Predicted Effects of Mutations in a Nanobody Against a MoaD/ThiS Family Protein

The target is a MoaD/ThiS family protein from Candidatus Bathyarchaeota archaeon, and the binder is a nanobody. Residues are numbered sequentially along each chain shown.

Target sequence: MSFLYVVGRGAFRMRIRVEFVGQLREATGCGQTIVDIEKDSSLLDLVRALAKSYGAKFEERVFVIGTANEIVEDLSILLNGRVIPRDKASSTELNDNDTVVLMPEVII

Starting nanobody, the first template: QVQLQESGGGLVQAGSSLRLACAATGSISNFKGIGWYRQAPGKQRGMVAIISSGGSLEYADSVKGRFTISRDNAKNTVYLQMNSLKPEDTATYYCHAIRVSDSDGVRYISLYWGQGTQVTVSS

All structures and binding effects described here are computed predictions; none has been measured in a laboratory.

The first design carries two CDR3 mutations, aspartate 104 to glycine and leucine 111 to aspartate. Asp104 has no steady contact with the target. Leu111 packs on target Ile37 and Ala49, while its backbone hydrogen-bonds with Arg13 and Asp36. The pair is more likely to bind than the template, by the model, and both mutations are carried forward. Asp111 keeps the backbone bonds and the contact with Ala49 but gives up Ile37, and binder residues Tyr37 and His96 now pack on target Lys52. A negative charge probably suits this stretch of the target, where Arg13 and Lys52 are both basic, though the two mutations are not separated.

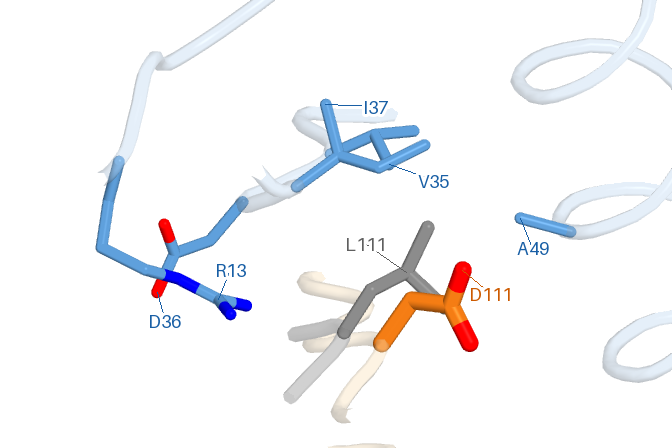
Leucine 111 to aspartate, with the old side chain in gray, the new one in orange and target residues Arg13, Asp36, Ile37 and Ala49 among those in blue. Only one of the repeated predictions is pictured each time, with dashes for its possible hydrogen bonds; the text follows the consensus of the predictions, so the two can differ.

The next design changes serine 110 to leucine and tyrosine 112 to glutamine, both in CDR3. In the template, Ser110 makes only marginal contact with target Arg13 and Asp36, and Tyr112 packs on Arg13. The model predicts a large loss, and the template stays as it was. No reliable placement of the new side chains emerges. Glutamine lacks the aromatic ring that Tyr112 lays against Arg13, which may contribute, but leucine 110 could matter as much.

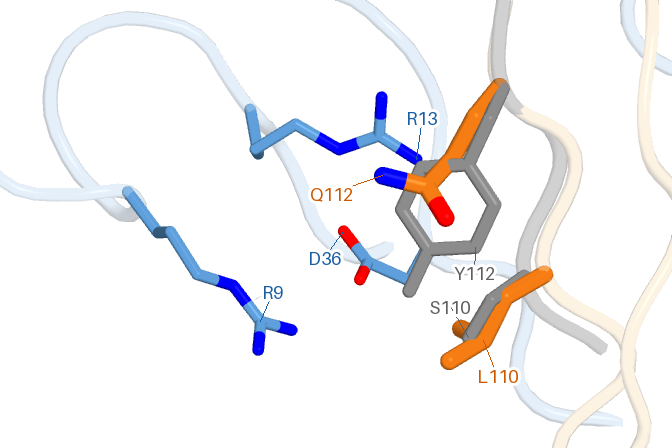
Tyrosine 112 to glutamine and serine 110 to leucine, laid onto the earlier design's pose near target Arg9, Arg13 and Asp36.

In CDR1, a single mutation takes lysine 32 to arginine. Lys32 packs on target Ser53, near the end of the helix that runs through Lys52 and Tyr54. Although the charge is kept, the design is far less likely to bind, by the model, and is not adopted. The interface is no longer placed with confidence, so there are no new contacts to compare. Arginine's bulkier head group may fit poorly beside the small Ser53; positive charge alone is evidently not enough here.

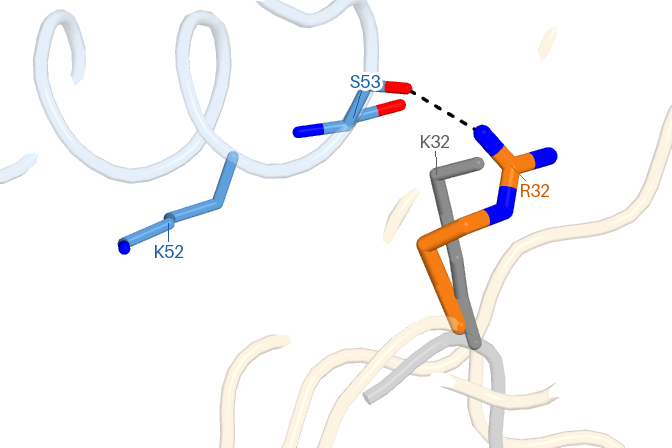
Lysine 32 to arginine, beside target Lys52 and Ser53.

Three CDR3 mutations come together next: valine 106 to threonine, arginine 107 to asparagine and isoleucine 109 to asparagine. Val106 packs on target Gln32 and Thr33. Arg107 packs on Tyr54 and hydrogen-bonds with Ser53 through its side chain and with the Ile34 backbone through its own. Ile109 packs on Thr33, Val35 and Ser53, with backbone bonds to Ile34 and Asp36. Together the mutations are predicted to destabilize the complex severely, and the template is kept. The model offers no dependable pose. Asparagine is shorter than arginine and more polar than isoleucine, so it probably replaces neither well, but the shares of the three mutations remain unknown.

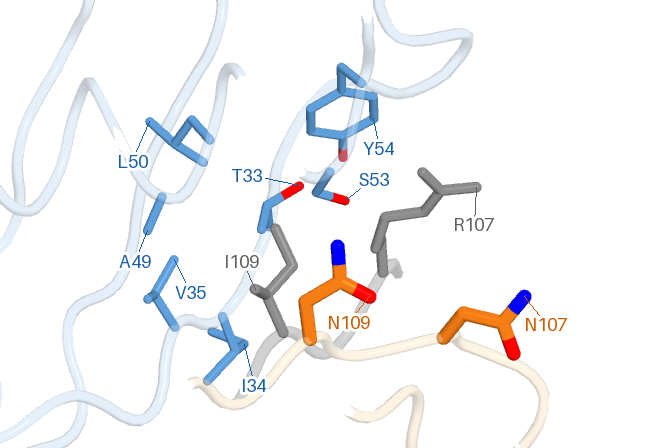
Isoleucine 109 and arginine 107, each to asparagine, laid onto the earlier design's pose near target Thr33, Ile34, Ser53 and Tyr54.

Another CDR3 pair changes isoleucine 98 to valine and arginine 107 to serine. Ile98 packs on target Ala49, Lys52 and Ser53, all on the helix side of the site, while Arg107 has the Ser53, Tyr54 and Ile34 contacts already described. A large predicted loss follows, and neither mutation is retained. The binding arrangement becomes uncertain in the model. Serine is much too short to cover what arginine reaches, which is a likely factor; the smaller trim at position 98 cannot be judged separately.

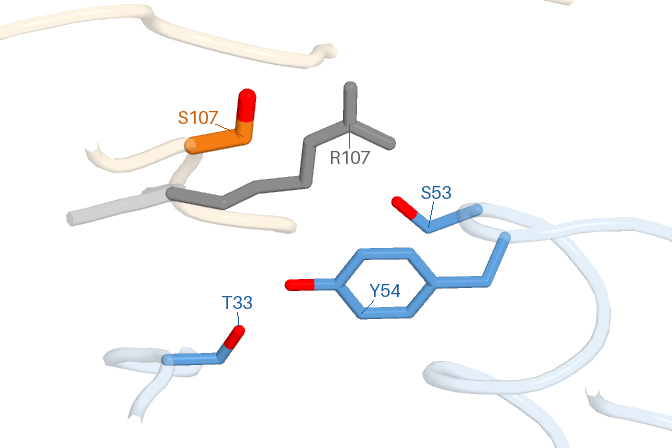
Arginine 107 to serine, laid onto the earlier design's pose near target Thr33, Ser53 and Tyr54.

Here arginine 107 becomes proline and isoleucine 109 becomes leucine. Both template residues pair through their backbones with the target strand, Arg107 with Ile34 and Ile109 with Ile34 and Asp36, and both also use their side chains, Arg107 on Ser53 and Tyr54, Ile109 on Thr33, Val35 and Ser53. By the model, this design is far less likely to bind, so the template stands. No trustworthy set of contacts replaces the old one. Proline cannot offer the polar side chain that arginine has, which may explain part of the drop, with leucine's share unresolved.

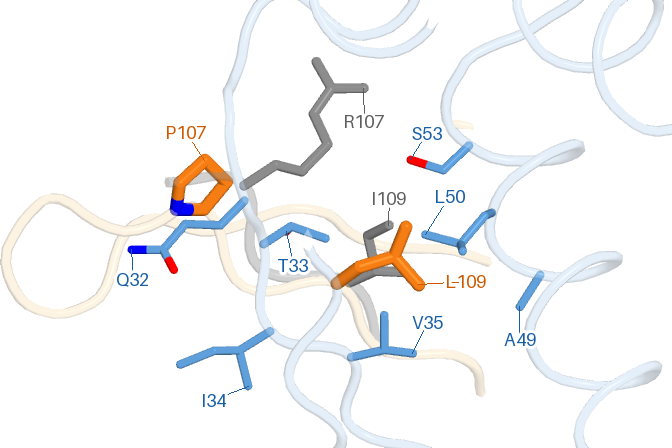
Isoleucine 109 to leucine and arginine 107 to proline, near target Thr33, Ile34, Val35 and Ser53.

Lysine 32 to glutamine in CDR1 is paired with tyrosine 112 to aspartate in CDR3. Lys32 packs on target Ser53 and Tyr112 on target Arg13. The pair is predicted to destabilize the complex strongly, and the template does not change. The new residues have no well-defined position at the interface. Aspartate would bring a charge opposite to that of Arg13, yet this does not rescue the design, which suggests that the bulk and aromatic ring of Tyr112 may matter more than charge.

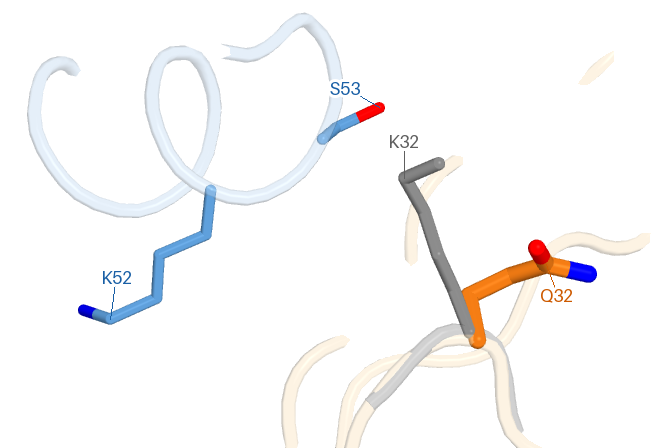
Lysine 32 to glutamine, laid onto the earlier design's pose beside target Lys52 and Ser53.

Two more CDR3 mutations follow, glycine 105 to serine and tyrosine 112 to asparagine. Gly105 only grazes target Cys30, whereas Tyr112 packs on Arg13. Again the model gives a large predicted loss, and both mutations are dropped. Where the altered loop would sit is unclear. Losing the aromatic ring at position 112 is a plausible cause, but the added side chain at 105 could also contribute.

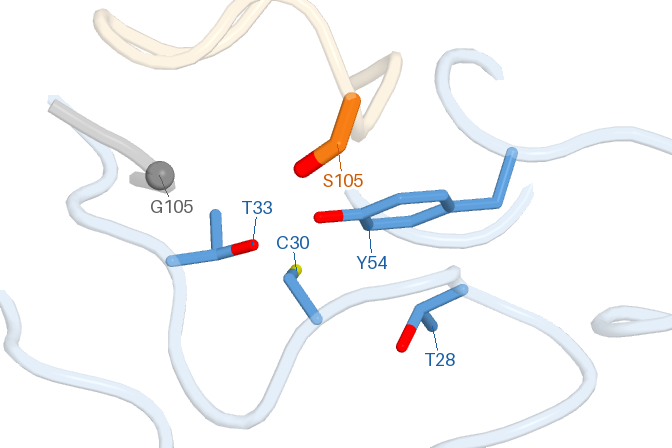
Glycine 105 to serine, laid onto the earlier design's pose near target Thr28, Cys30, Thr33 and Tyr54.

The next design combines serine 53 to glycine in CDR2 with valine 106 to threonine and aspartate 111 to glutamate in CDR3. The binder's Ser53 has no steady target contact, Val106 packs on target Gln32 and Thr33, and Asp111 packs on Ala49 while its backbone bonds with Arg13 and Asp36. This combination is predicted to stabilize the complex, and all three mutations join the template. Glu111 keeps every earlier contact and adds a salt bridge with target Lys52. Thr106 now touches only Ile34, and lightly; Ile109 gains Tyr54, Ser110 gains Asp36, and Ile98 loses Ala49. Glutamate's longer acidic side chain is a reasonable explanation, though the gain belongs to the set.

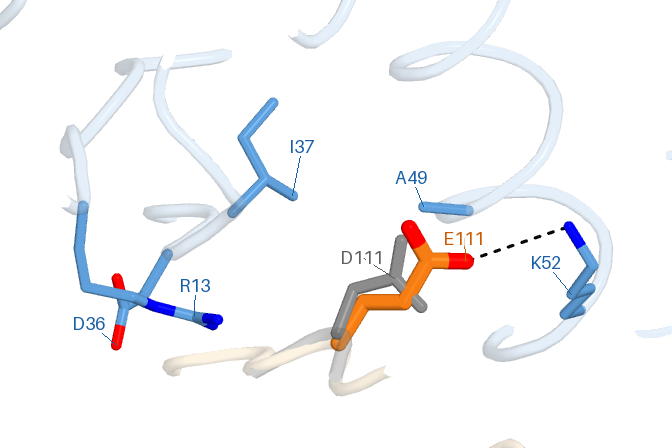
Aspartate 111 to glutamate, near target Arg13, Asp36, Ala49 and Lys52.

Tyrosine 108 to arginine and glutamate 111 to glycine are now tried together. Tyr108 packs on target Ile34, and Glu111 holds the salt bridge with Lys52 as well as its backbone bonds. The outcome is a large predicted loss, leaving the template in place. The model cannot settle on an interface. Glycine has no side chain with which to form the salt bridge, and arginine puts a charge where an aromatic ring met a nonpolar residue; either could be responsible.

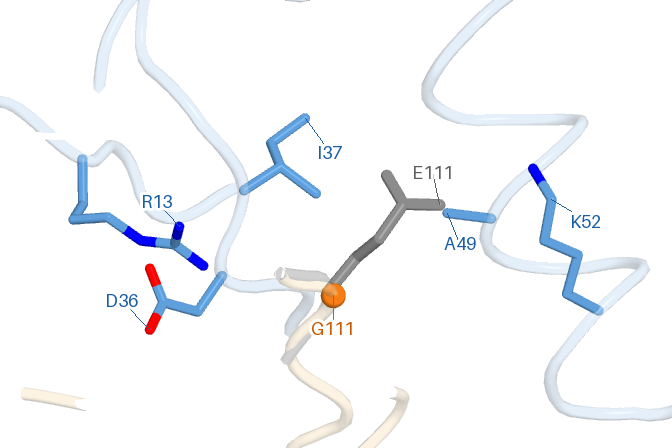
Glutamate 111 to glycine, laid onto the earlier design's pose near target Arg13, Asp36, Ala49 and Lys52.

A single CDR1 mutation turns glycine 33 into threonine. Gly33 has no steady contact with the target. The design is more likely to bind than its template, by the model, and Thr33 is carried forward. The binder's new threonine does not touch the target either, so the contacts do not explain the gain; any effect would have to be indirect.

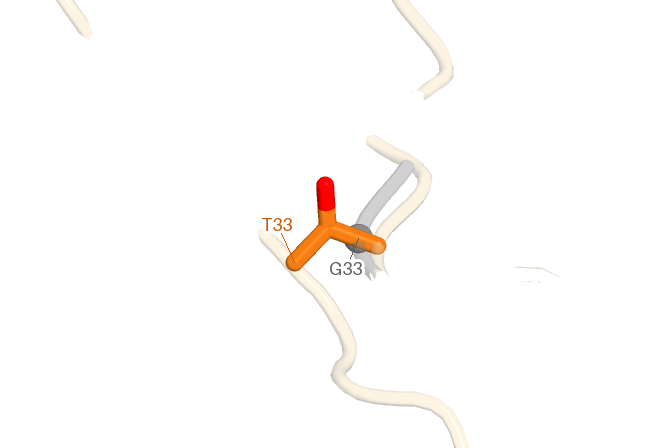
Glycine 33 to threonine, with no target residue close enough to be drawn.

In CDR3, tyrosine 108 alone is changed to leucine. The tyrosine packs on Ile34 in the target's edge of contact with CDR3. Relative to the template, the complex is predicted to be strongly destabilized, and the tyrosine remains. No confident arrangement is found for the leucine version. Leucine is nonpolar like Ile34 but has neither an aromatic ring nor a hydroxyl group, so greasiness alone seems insufficient at this position.

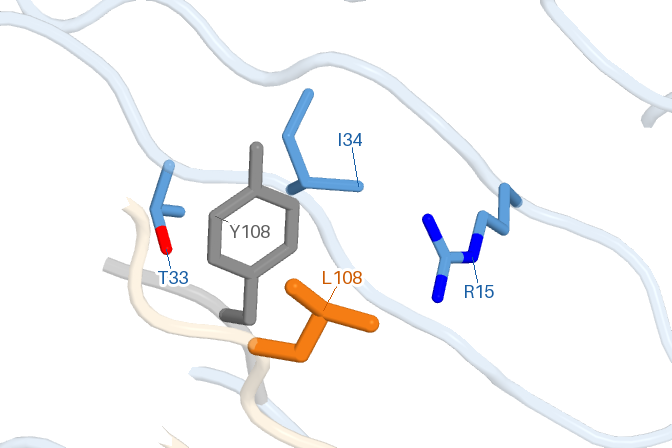
Tyrosine 108 to leucine, laid onto the earlier design's pose near target Arg15, Thr33 and Ile34.

Three CDR3 mutations are combined: arginine 107 to serine, isoleucine 109 to leucine and glutamate 111 to aspartate. In the current template, Arg107 packs on target Tyr54 and bonds through its backbone with Thr33 and Ile34. Ile109 packs on Ser53 and Tyr54 and pairs with the backbones of Ile34 and Asp36; Glu111 reaches Lys52. The model predicts a large loss, and none of the three is kept. The interface loses its definite shape. Aspartate 111 was present in an earlier template, so it is perhaps the least likely culprit, but the contributions are not isolated.

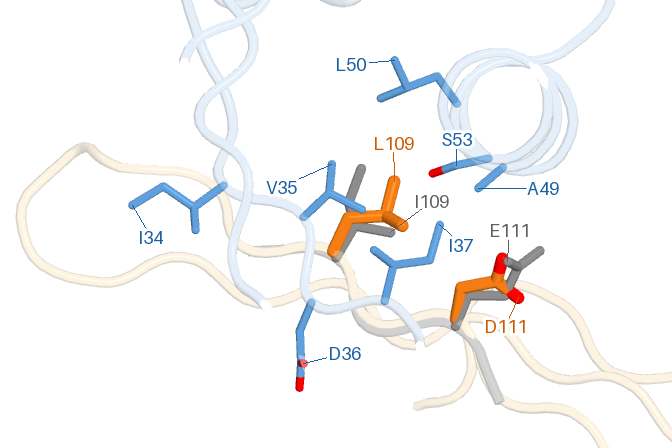
Isoleucine 109 to leucine and glutamate 111 to aspartate, near target Ile34, Asp36, Ala49 and Ser53.

Another triple mutation takes threonine 33 to tyrosine, threonine 106 to valine and glutamate 111 to leucine. The binder's Thr33 is away from the target, Thr106 lightly touches Ile34, and Glu111 makes the salt bridge with Lys52. By the model, the design is far less likely to bind, and the template is unchanged. Its pose is too uncertain to yield new contacts. Leucine cannot form a salt bridge, which probably costs something, but the bulky Tyr33 may also disturb the binder.

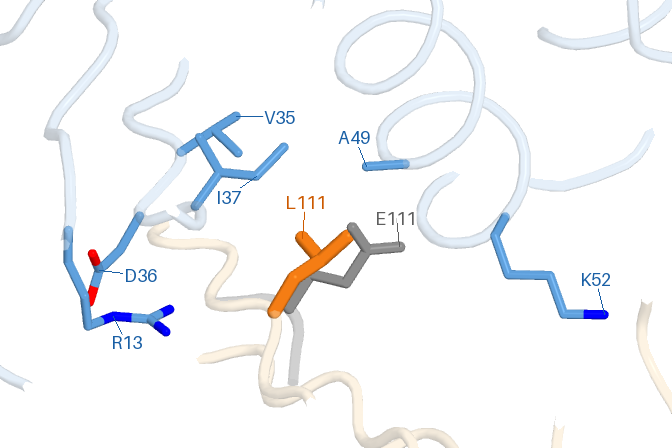
Glutamate 111 to leucine, near target Arg13, Asp36, Ala49 and Lys52.

Threonine 106 to isoleucine is then tested alone. Thr106 makes only light contact with target Ile34. The mutation brings a large predicted loss and is not adopted. This time the model does place the new side chain: Ile106 packs on Gln32, Thr33 and Ile34. Elsewhere, however, Ser110 loses its hydrogen bond to Asp36 and Trp113 its packing on Glu38. The larger side chain may gain local contact at the expense of the rest of the loop.

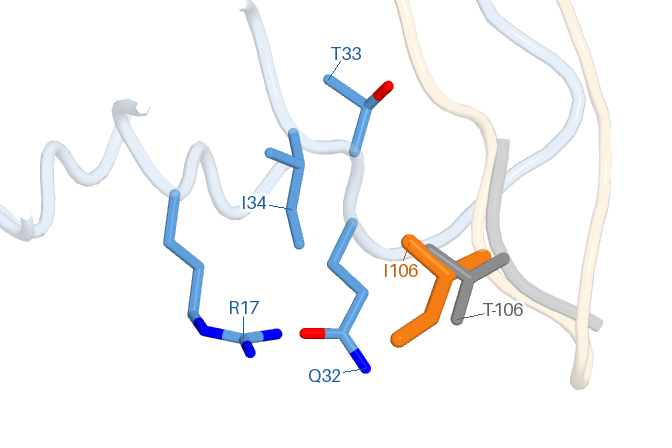
Threonine 106 to isoleucine, near target Arg17, Gln32, Thr33 and Ile34.

Two tyrosines are cut back together, tyrosine 108 to glycine and tyrosine 112 to alanine. Tyr108 packs on target Ile34 and Tyr112 on target Arg13. The pair is predicted to destabilize the complex severely, and both tyrosines stay. No stable binding pose is recovered. Both aromatic side chains are lost at once, a likely reason, although their separate weights cannot be read from this design.

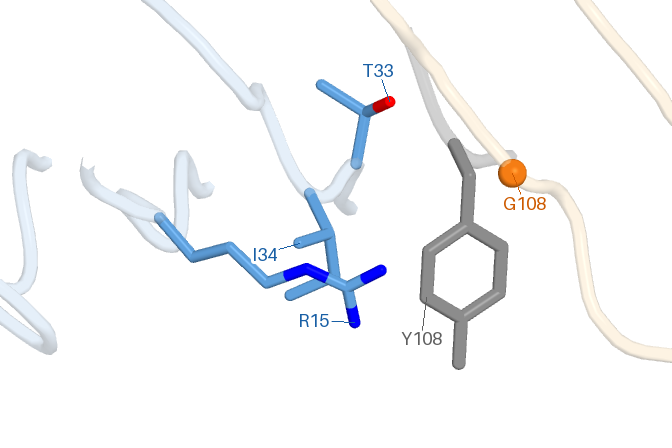
Tyrosine 108 to glycine, laid onto the earlier design's pose near target Arg15, Thr33 and Ile34.

Tyrosine 108 is next mutated on its own to isoleucine. The template residue still packs on target Ile34. Once more the predicted loss is large, and the template is retained. The model leaves the mutant's contacts undetermined. As with leucine, a branched nonpolar side chain does not appear to stand in for tyrosine's ring and hydroxyl.

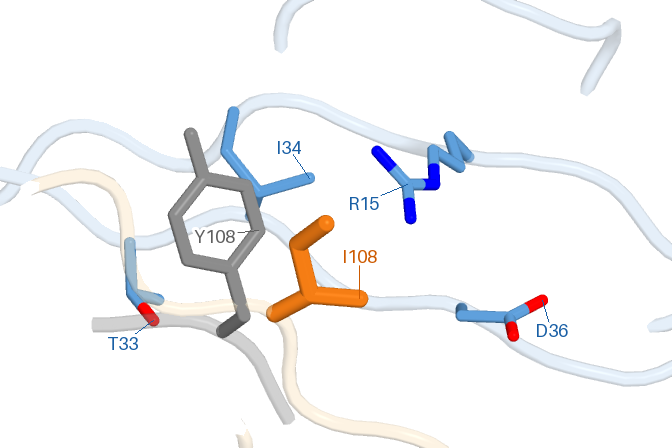
Tyrosine 108 to isoleucine, laid onto the earlier design's pose near target Arg15, Thr33, Ile34 and Asp36.

The following CDR3 pair is serine 103 to proline and arginine 107 to glutamate. Ser103 has no steady target contact, while Arg107 packs on Tyr54 and pairs through its backbone with Thr33 and Ile34. The design shows a predicted gain over the template, and both mutations are carried forward. Pro103 still touches nothing on the target. Glu107 keeps the backbone bonds, and its side chain now hydrogen-bonds with Thr33 and Tyr54 and packs on both. Glutamate's polar group seems well matched to these two hydroxyl-bearing residues, but proline's part is not isolated.

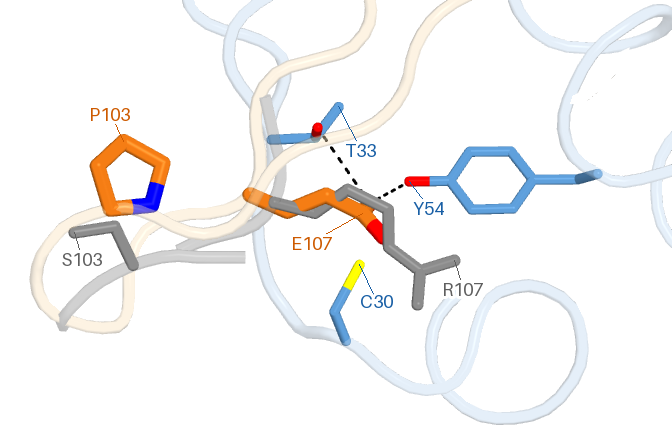
Arginine 107 to glutamate and serine 103 to proline, near target Cys30, Thr33 and Tyr54.

The next design changes lysine 32 to threonine, glutamate 107 to phenylalanine and tyrosine 108 to valine. Lys32 now hydrogen-bonds through its side chain with the backbone of target Ser53, Glu107 bonds with Thr33 and Tyr54, and Tyr108 packs on Arg15 and Ile34. The model rates this design far less likely to bind, and all three mutations are rejected. It finds no secure placement for them. Phenylalanine cannot make glutamate's side-chain hydrogen bonds, which may be one cause among three.

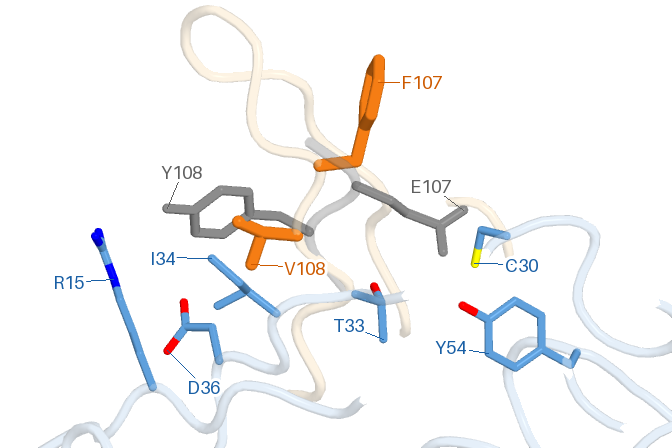
Glutamate 107 to phenylalanine and tyrosine 108 to valine, laid onto the earlier design's pose near target Arg15, Thr33, Ile34 and Tyr54.

The best design overall is therefore the template that carries Pro103 and Glu107, together with Thr33, Gly53, Gly104, Thr106 and Glu111. It is far more likely to bind than the starting nanobody, by the model.

Final nanobody: QVQLQESGGGLVQAGSSLRLACAATGSISNFKTIGWYRQAPGKQRGMVAIISGGGSLEYADSVKGRFTISRDNAKNTVYLQMNSLKPEDTATYYCHAIRVSDPGGTEYISEYWGQGTQVTVSS

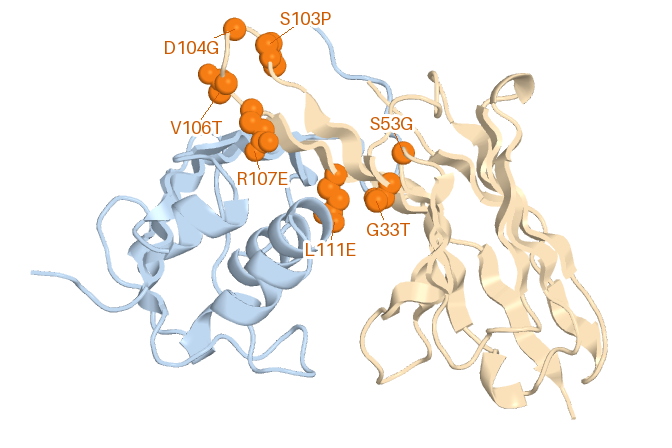
The whole final complex, with the target in pale blue, the binder in pale orange and the side chains that differ from the start as orange spheres.

The predictions favor a binder whose CDR3 runs along the target strand from Thr33 to Glu38, with residues 107, 109 and 111 forming backbone hydrogen bonds and their side chains reaching the neighboring helix. Position 111 favors an acid, with glutamate long enough to meet Lys52. Position 107 appears to favor glutamate, facing Thr33 and Tyr54; serine, asparagine, proline and phenylalanine all appear in designs with large predicted losses, though always alongside other mutations.

Position 108 calls for tyrosine against Ile34 and Arg15. This is among the firmer lessons, since leucine and isoleucine each bring a large predicted loss on their own. Tyrosine also looks preferable at 112, against Arg13, and isoleucine at 109, but their replacements were only tried in combination. Lysine suits position 32 beside Ser53, where even arginine is strongly disfavored. At 106, threonine is favored over the bulkier isoleucine, while the comparison with valine is unresolved.

The predictions advise against trading the aromatic ring at 108 for an aliphatic side chain, enlarging residue 106, or giving up the acid at 111. They also show that helpful mutations need not touch the target: threonine 33 brings a predicted gain by itself, for reasons the contacts do not reveal.